Tuning a minibinder against the protein component of ribonuclease P

A lone phenylalanine sits on a strand amid the arginines and lysines of this site on the bacterial ribonuclease P protein component, part of the enzyme that matures transfer RNA.

Target sequence: MKLSRLRGRKICDRVQHKGAVWKGATFVIRWLPGPPHHPAADPQERAVYAGTLASSKLHKSAVKRNRMRRRCREALRTELRLLQDISTMQLLLFPRSRSLTCDFADIQADVRRFLSVVSHGSKK

Starting minibinder, 64 residues: QLSSSEYSMALFLAADEILDERNGPSDVMDEDSPEFQAALAALKAAGPEAVKDYDFDFDDEEEQ

The two are predicted to dock like this:
């Protein structure tokens, strides 16, 4: 499954206001099914459109914030490569402080749990 | 000042943090719960200063 960047303040605003919430140990996600409402989005391509956001509240250091964002995005990328049955969606990912120092595998486990919810839903 | 979108994100994260402080760390969030909605309402009543520390880095183009 391809991972693309979610860009644009209006697009991100829509995900924040209308998206479903998922919370893990290492990040929080808000997500919507379907592609972004953007002329540059390729309607023939299935992709996950992801933005990562970290605030100074999460950490004062921009370097540390950037590390958390990069670790979470890479975890998302590695897990998406393993899956073909994920529908196109949009998401905003907010790292939690644990994502700075935890094992990378812990972030990947959170991604797997999220993708299980989205792709299969709970059986409910 | 935070944009409307950033303010909404800040309220959401701050409300969750309040519940974690009150109830202990959780890997579950129910934004529809009465407790979450009460925390959200209290933050809104306190005004934008309650969440002014949420200065978001938007998704970047860094390669490394």
């Amino acid at each position: 499954m391809k991972l693309s960047r979610l860009r644009g303040r209006k697009i991100c605003d829509r995900v924040q206001h209308k998206g479903a919430v998922w919370k893990g140990a290492t990040f929080v996600i808000r997500w919507l099914p379907g592609p972004p409402h953007h002329p540059a989005a390729d309607p023939q391509e299935r992709a996950v459109y992801a933005g990562t956001l970290a605030s100074s509240k999460l950490h004062k250091s921009a370097v540390k914030r950037n590390r958390m964002r990069r670790r979470c995005r890479e975890a998302l990328r590695t897990e998406l490569r393993l899956l073909q049955d994920i529908s196109t969606m949009q998401l905003l990912l907010f790292p939690r402080s644990r994502s700075l120092t935890c094992d990378f595998a812990d972030i990947q486990a959170d991604v797997r749990r999220f993708l299980s919810v989205v792709s299969h839903g709970s059986k409910k | 000042q935070l944009s409307s979108s950033e303010y909404s994100m800040a309220l959401f994260l701050a409300a969750d943090e309040i519940l974690d402080e009150r109830n202990g760390p959780s890997d579950v969030m129910d934004e529809d719960s009465p407790e979450f909605q009460a925390a959200l309402a209290a933050l809104k009543a306190a005004g934008p200063e309650a969440v002014k520390d949420y200065d978001f880095d938007f998704d970047d183009e860094e390669e490394q």

Every structure and effect here is a model's prediction, and none has been tested in the lab. Each mutant is built on, and compared with, the best binder so far, called the working design. The starting binder has no reliable docked position.

Q: Does the binder bind the target better with M29L?

A: Yes, it is predicted to. The complex now settles, with this loop leucine against target V21 and K23. Its branched side chain plausibly suits the valine and the lysine's hydrocarbon stem. M29L joins the working design.

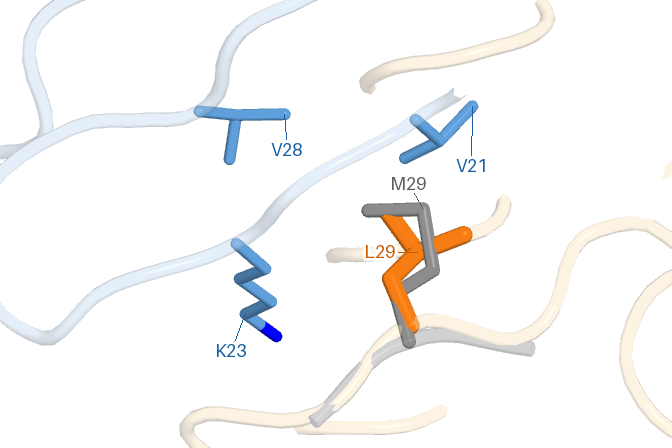
M29L beside target V21, K23 and V28, with the old side chain gray, the new one orange and target residues blue. Here and below, any dashes link polar atoms that lie close in one sampled model; the text counts only contacts that most of the models share.

Q: Would D60L make the complex more or less stable?

A: About equally stable in the model. The loop aspartate rests on target R7, whereas leucine only grazes R5 and L6, and binder D55 loses its hydrogen bonds to target S56. We stay with D60.

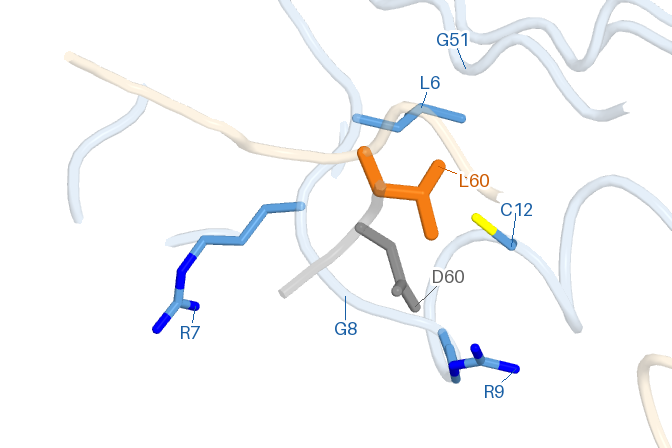
D60L near target L6, R7 and R9.

Q: Does D53L/E61A damage the interface?

A: Yes, predicted binding suffers, and the placement becomes uncertain. Binder D53 had hydrogen-bonded to target S56 and K57, while E61 brushed R9. Losing two loop acids beside a basic surface may matter, but their effects cannot be separated.

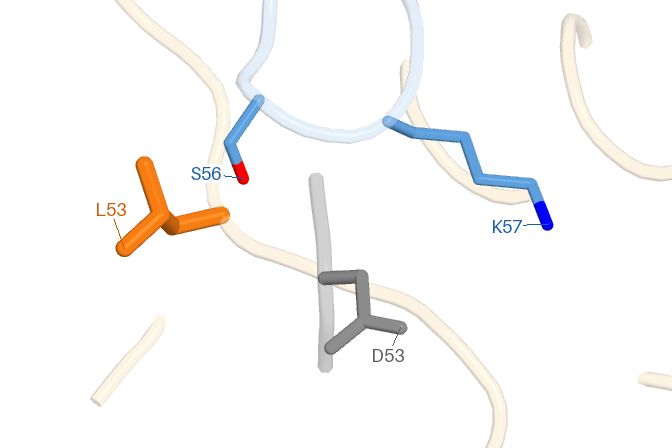
D53L, overlaid on the earlier pose, near target S56 and K57.

Q: How does L29K alter recognition of the target?

A: Predicted recognition worsens sharply. Leucine's packing on target V21 and K23 gives way to an unresolved complex. Lysine probably brings unwelcome positive charge next to K23, so L29 stays.

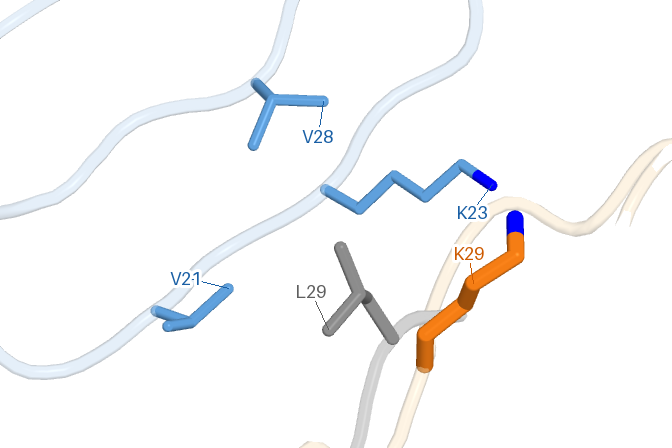
L29K, overlaid on the earlier pose, near target V21, K23 and V28.

Q: Should S8V/D59E bind worse than the working design?

A: Yes, it is expected to. Binder S8, on the first helix, had hydrogen-bonded to target H17, and D59 had salt bridges to R5 and R69. The mutant has no dependable pose. Valine lacks the hydroxyl and glutamate lengthens the acid, and either could be responsible.

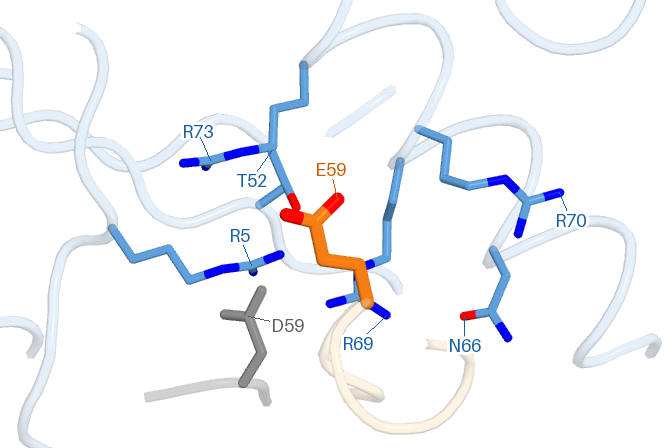
D59E, overlaid on the earlier pose, near target R5, R69 and R73.

Q: Does D20E improve binding?

A: Yes, according to the prediction. Both acids reach from the first helix to form salt bridges with target K23 and R96. Glutamate's extra length may ease that geometry, even as binder D55 loses a hydrogen bond to the target S56 backbone. D20E is carried forward.

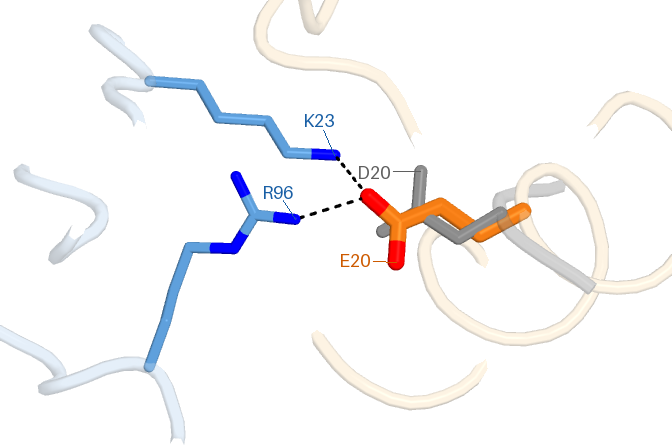
D20E with target K23 and R96.

Q: With E20W, would the complex be more or less stable?

A: Much less stable, as modelled. Glutamate's salt bridges to target K23 and R96 are gone, and no trustworthy pose remains. A bulky, neutral ring seems a poor replacement for an acid between two positive charges.

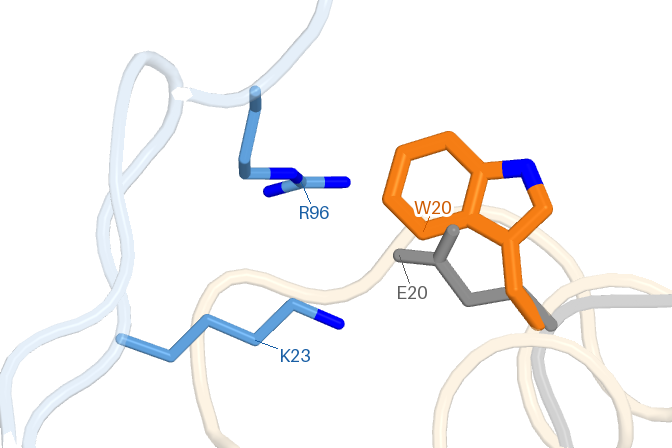
E20W, overlaid on the earlier pose, near target K23 and R96.

Q: Does D55S harm the interface?

A: No, predicted binding holds. Serine keeps this loop's backbone pairing with target S56 and adds hydrogen bonds to it, while binder F58 loses its backbone bond to target R69. These changes may cancel, and D55S is not adopted.

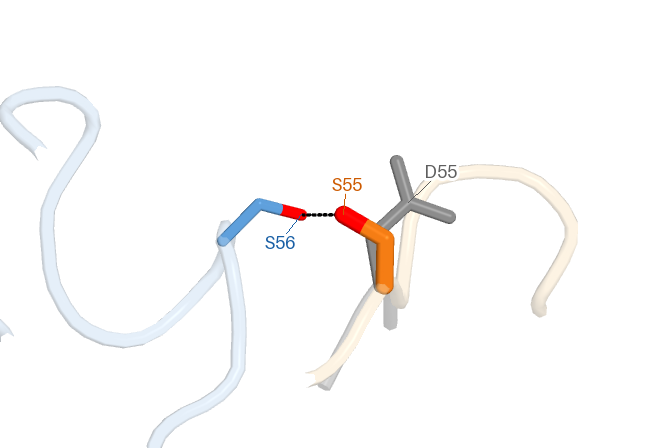
D55S beside target S56.

Q: What does E62A do to recognition?

A: Predicted recognition is essentially unchanged. Neither side chain at this tail position holds a steady target contact. Binder D59 gains a hydrogen bond to the target T52 backbone, and binder E63 a salt bridge to R5, without net benefit. E62 remains.

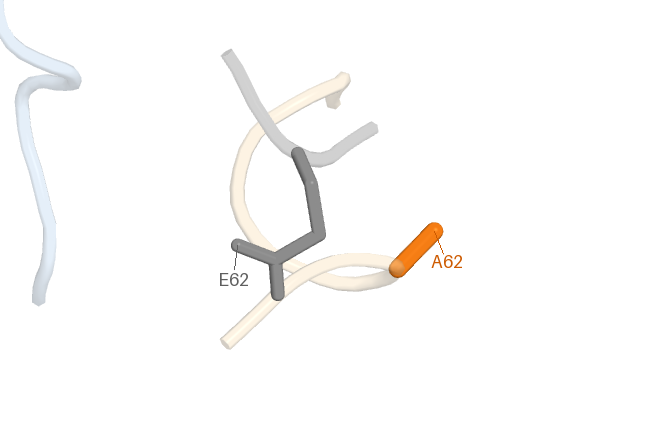
E62A, with the old binder overlaid on the new pose and no target residue close enough to draw.

Q: Should E31W/E61W bind more weakly than the working design?

A: Yes, the model puts it behind. Binder W31 still touches target V21 but trades glutamate's salt bridge with R30 for packing. W61 replaces a backbone hydrogen bond to target R5 with packing on R5, A50 and R73. Binder S5 gains a bond to target D13, while binder S8 loses its bond to H17. Added bulk apparently fails to repay the lost polar interactions.

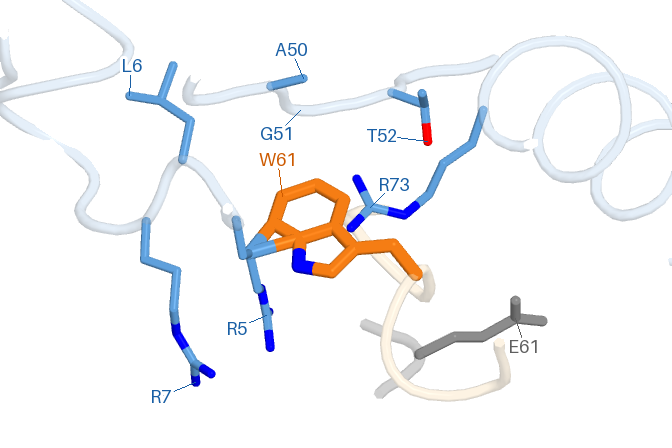
E61W among target R5, A50 and R73.

Q: Is binding better with E63D?

A: No, it is computed to be about the same. Glutamate's salt bridge to target R77 becomes glancing contact with R5 and R70, while binder D53 gains a backbone bond to target K57. That bridge looks dispensable, though E63 stays.

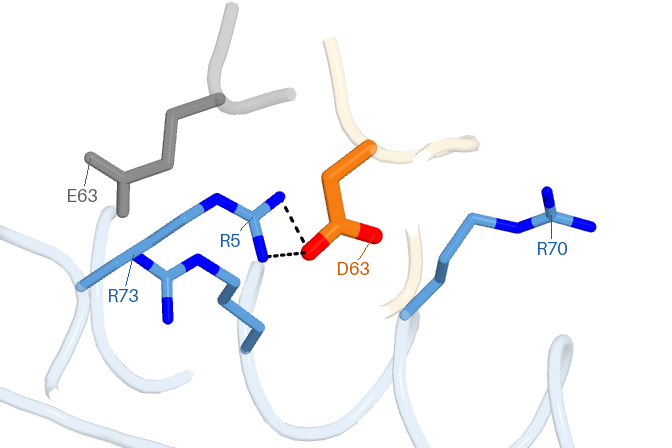
E63D, with the old binder overlaid on the new pose, near target R5, R70 and R73.

Q: Would F56Y leave the complex more or less stable?

A: Far less stable, the model predicts. Binder F56, on a short strand, packs against target L53, A54, S55 and F94. With tyrosine the docking becomes unreliable, suggesting that this largely hydrophobic spot cannot accommodate a hydroxyl.

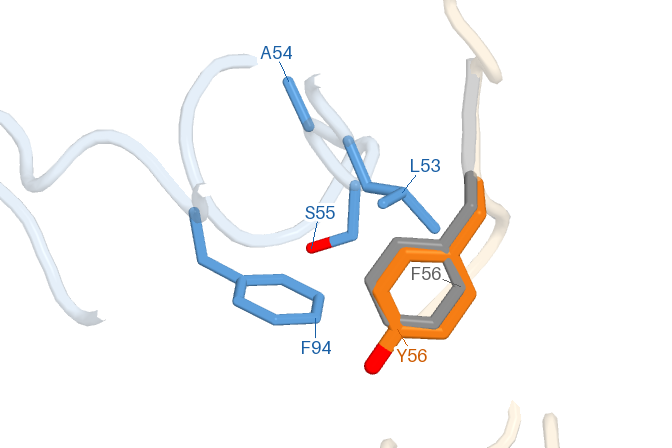
F56Y against target L53, A54, S55 and F94.

Q: Does D59H damage the interface?

A: No, modelled binding holds. Aspartate hydrogen-bonds to target T52 and forms salt bridges with R69 and R73. Histidine merely packs on R69, and binder F58 loses its backbone bond to that arginine. The contacts do not explain this tolerance. D59 is retained.

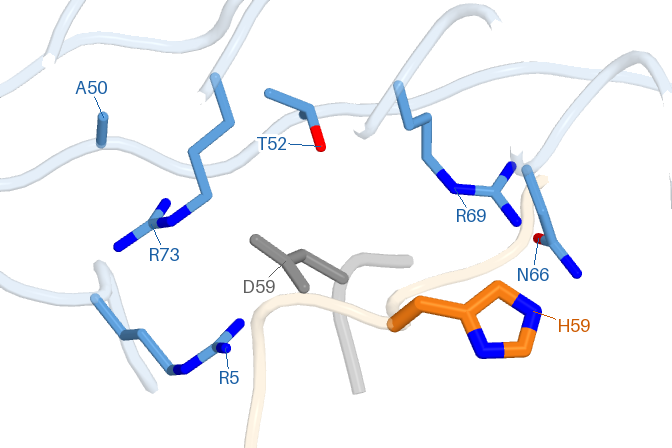
D59H near target T52, R69 and R73.

Q: How does D55M affect recognition?

A: It worsens in the prediction. Aspartate pairs through its backbone with target S56, while the methionine mutant cannot be placed with confidence. Since serine is tolerated, lost charge is an unlikely cause, and this loop may prefer a polar side chain.

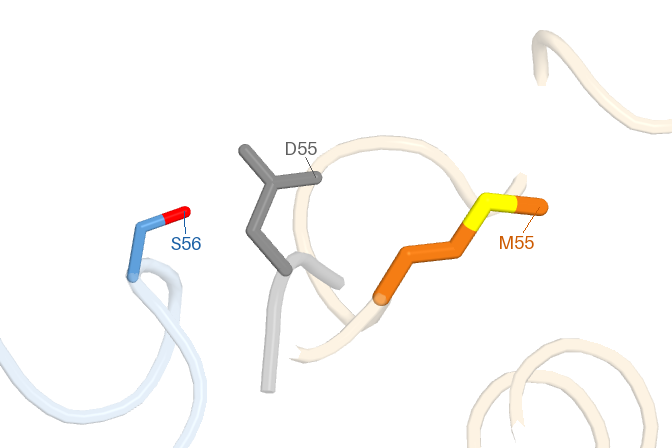
D55M beside target S56.

Q: Should S5L bind worse than the working design?

A: No, it is predicted to bind far better. Serine, early in the first helix, touches only target D13. Leucine spreads across R9, C12, D13 and Q16, probably burying the nonpolar parts of that target helix. S5L enters the working design.

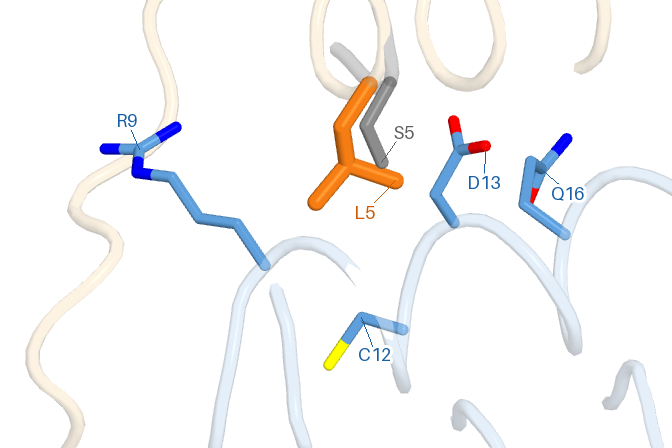
S5L against target R9, C12, D13 and Q16.

Q: Does the binder do better with D55K/E62Q?

A: Yes, predicted binding improves. Binder K55 keeps the backbone pairing with target S56 and adds another backbone hydrogen bond to it. Q62 gives up glutamate's packing and salt bridge with target R5 and just skims R7. Neither substitution is tested alone, so the credit is shared and both are kept.

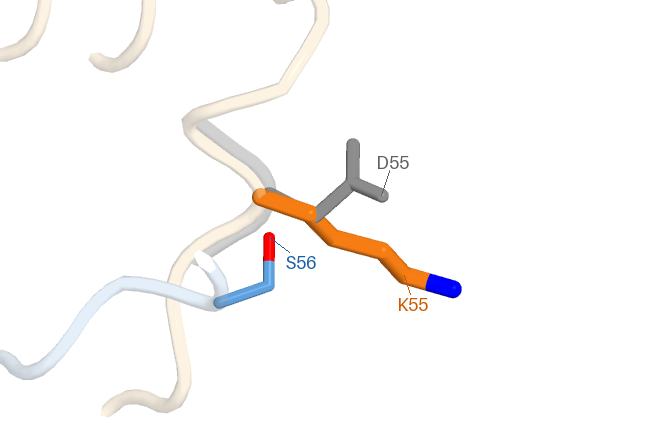
D55K beside target S56.

Q: Would Y54W/F56V make the complex more or less stable?

A: Much less stable, by prediction. Binder W54 packs on target S55 and K57 just as tyrosine does. V56 keeps L53 and S55 but no longer reaches target F94, and binder S3 loses its hydrogen bond to R9. The missing aromatic contact is a plausible cause, although W54 may contribute.

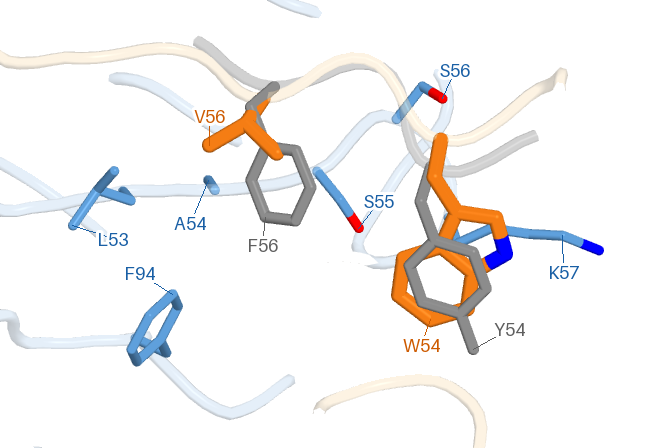
Y54W and F56V near target L53, S55, K57 and F94.

Q: Does L5Y hurt the interface?

A: Yes, predicted binding suffers badly. Leucine here covers target C12, D13 and Q16, while tyrosine touches R9, C12 and D13 and misses Q16. With serine also inferior, the patch seems to favor a medium-sized aliphatic side chain.

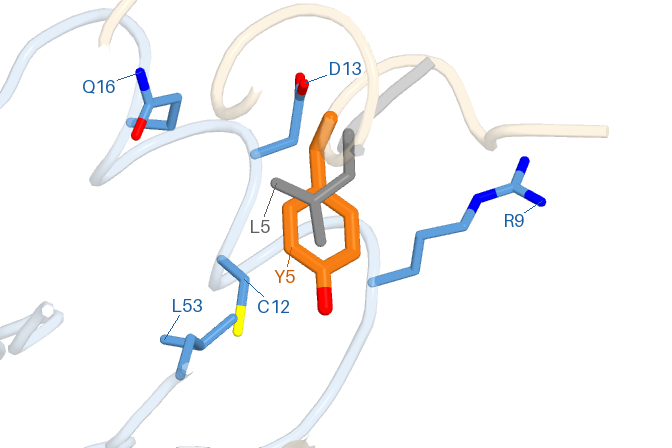
L5Y near target R9, C12, D13 and Q16.

Q: How does D16E/E63D change recognition?

A: Modelled recognition worsens. Binder E16, on the first helix, keeps aspartate's salt bridge to target K23 and adds packing there. At position 63, the salt bridge that glutamate now makes with target R9 fades to a slight touch. E63D alone was neutral, but in an earlier design with a different partner, so blame remains uncertain.

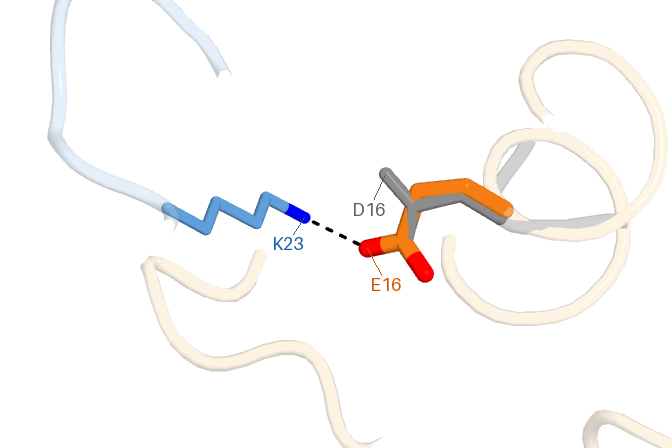
D16E beside target K23.

The best design overall carries S5L/D20E/M29L/D55K/E62Q. It has a confidently modelled interface and is predicted to bind far better than the start.

Final sequence: QLSSLEYSMALFLAADEILEERNGPSDVLDEDSPEFQAALAALKAAGPEAVKDYKFDFDDEQEQ

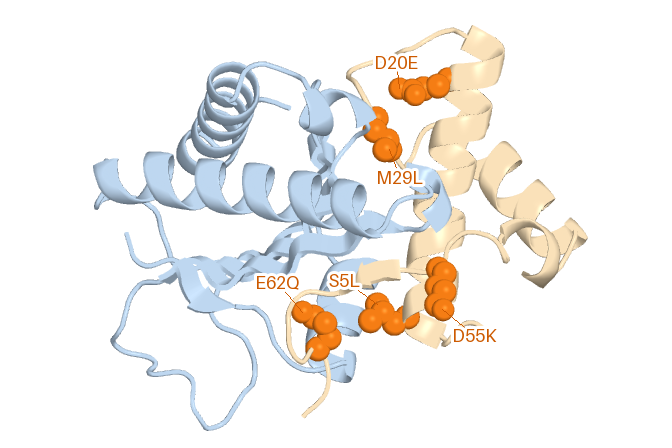
The final complex, with the target pale blue, the binder pale orange and side chains that differ from the start as orange spheres.

For this target, the predictions favor well-fitted hydrophobic side chains: leucine at binder position 5 against target C12, D13 and Q16, leucine at 29 against V21 and K23, and phenylalanine at 56 against L53 and F94. Binder M9, F12 and L13 add further packing in the model, though none was varied.

They also favor acids facing the target's basic residues, above all glutamate at binder position 20 for K23 and R96, with D16 also meeting K23 and E31 meeting R30. Binder residues 55 and 57 pair through their backbones with target S56 and A54, and polar side chains fare best at 55. Positions 59, 60, 62 and 63 each tolerate a single substitution, so not every salt bridge is essential.

The changes to avoid, by these predictions, are tyrosine at binder position 5 or 56, tryptophan at 20, lysine at 29 and methionine at 55. Shrinking F56 or swapping loop acids for hydrophobic residues also looks risky, though that evidence comes mainly from paired substitutions.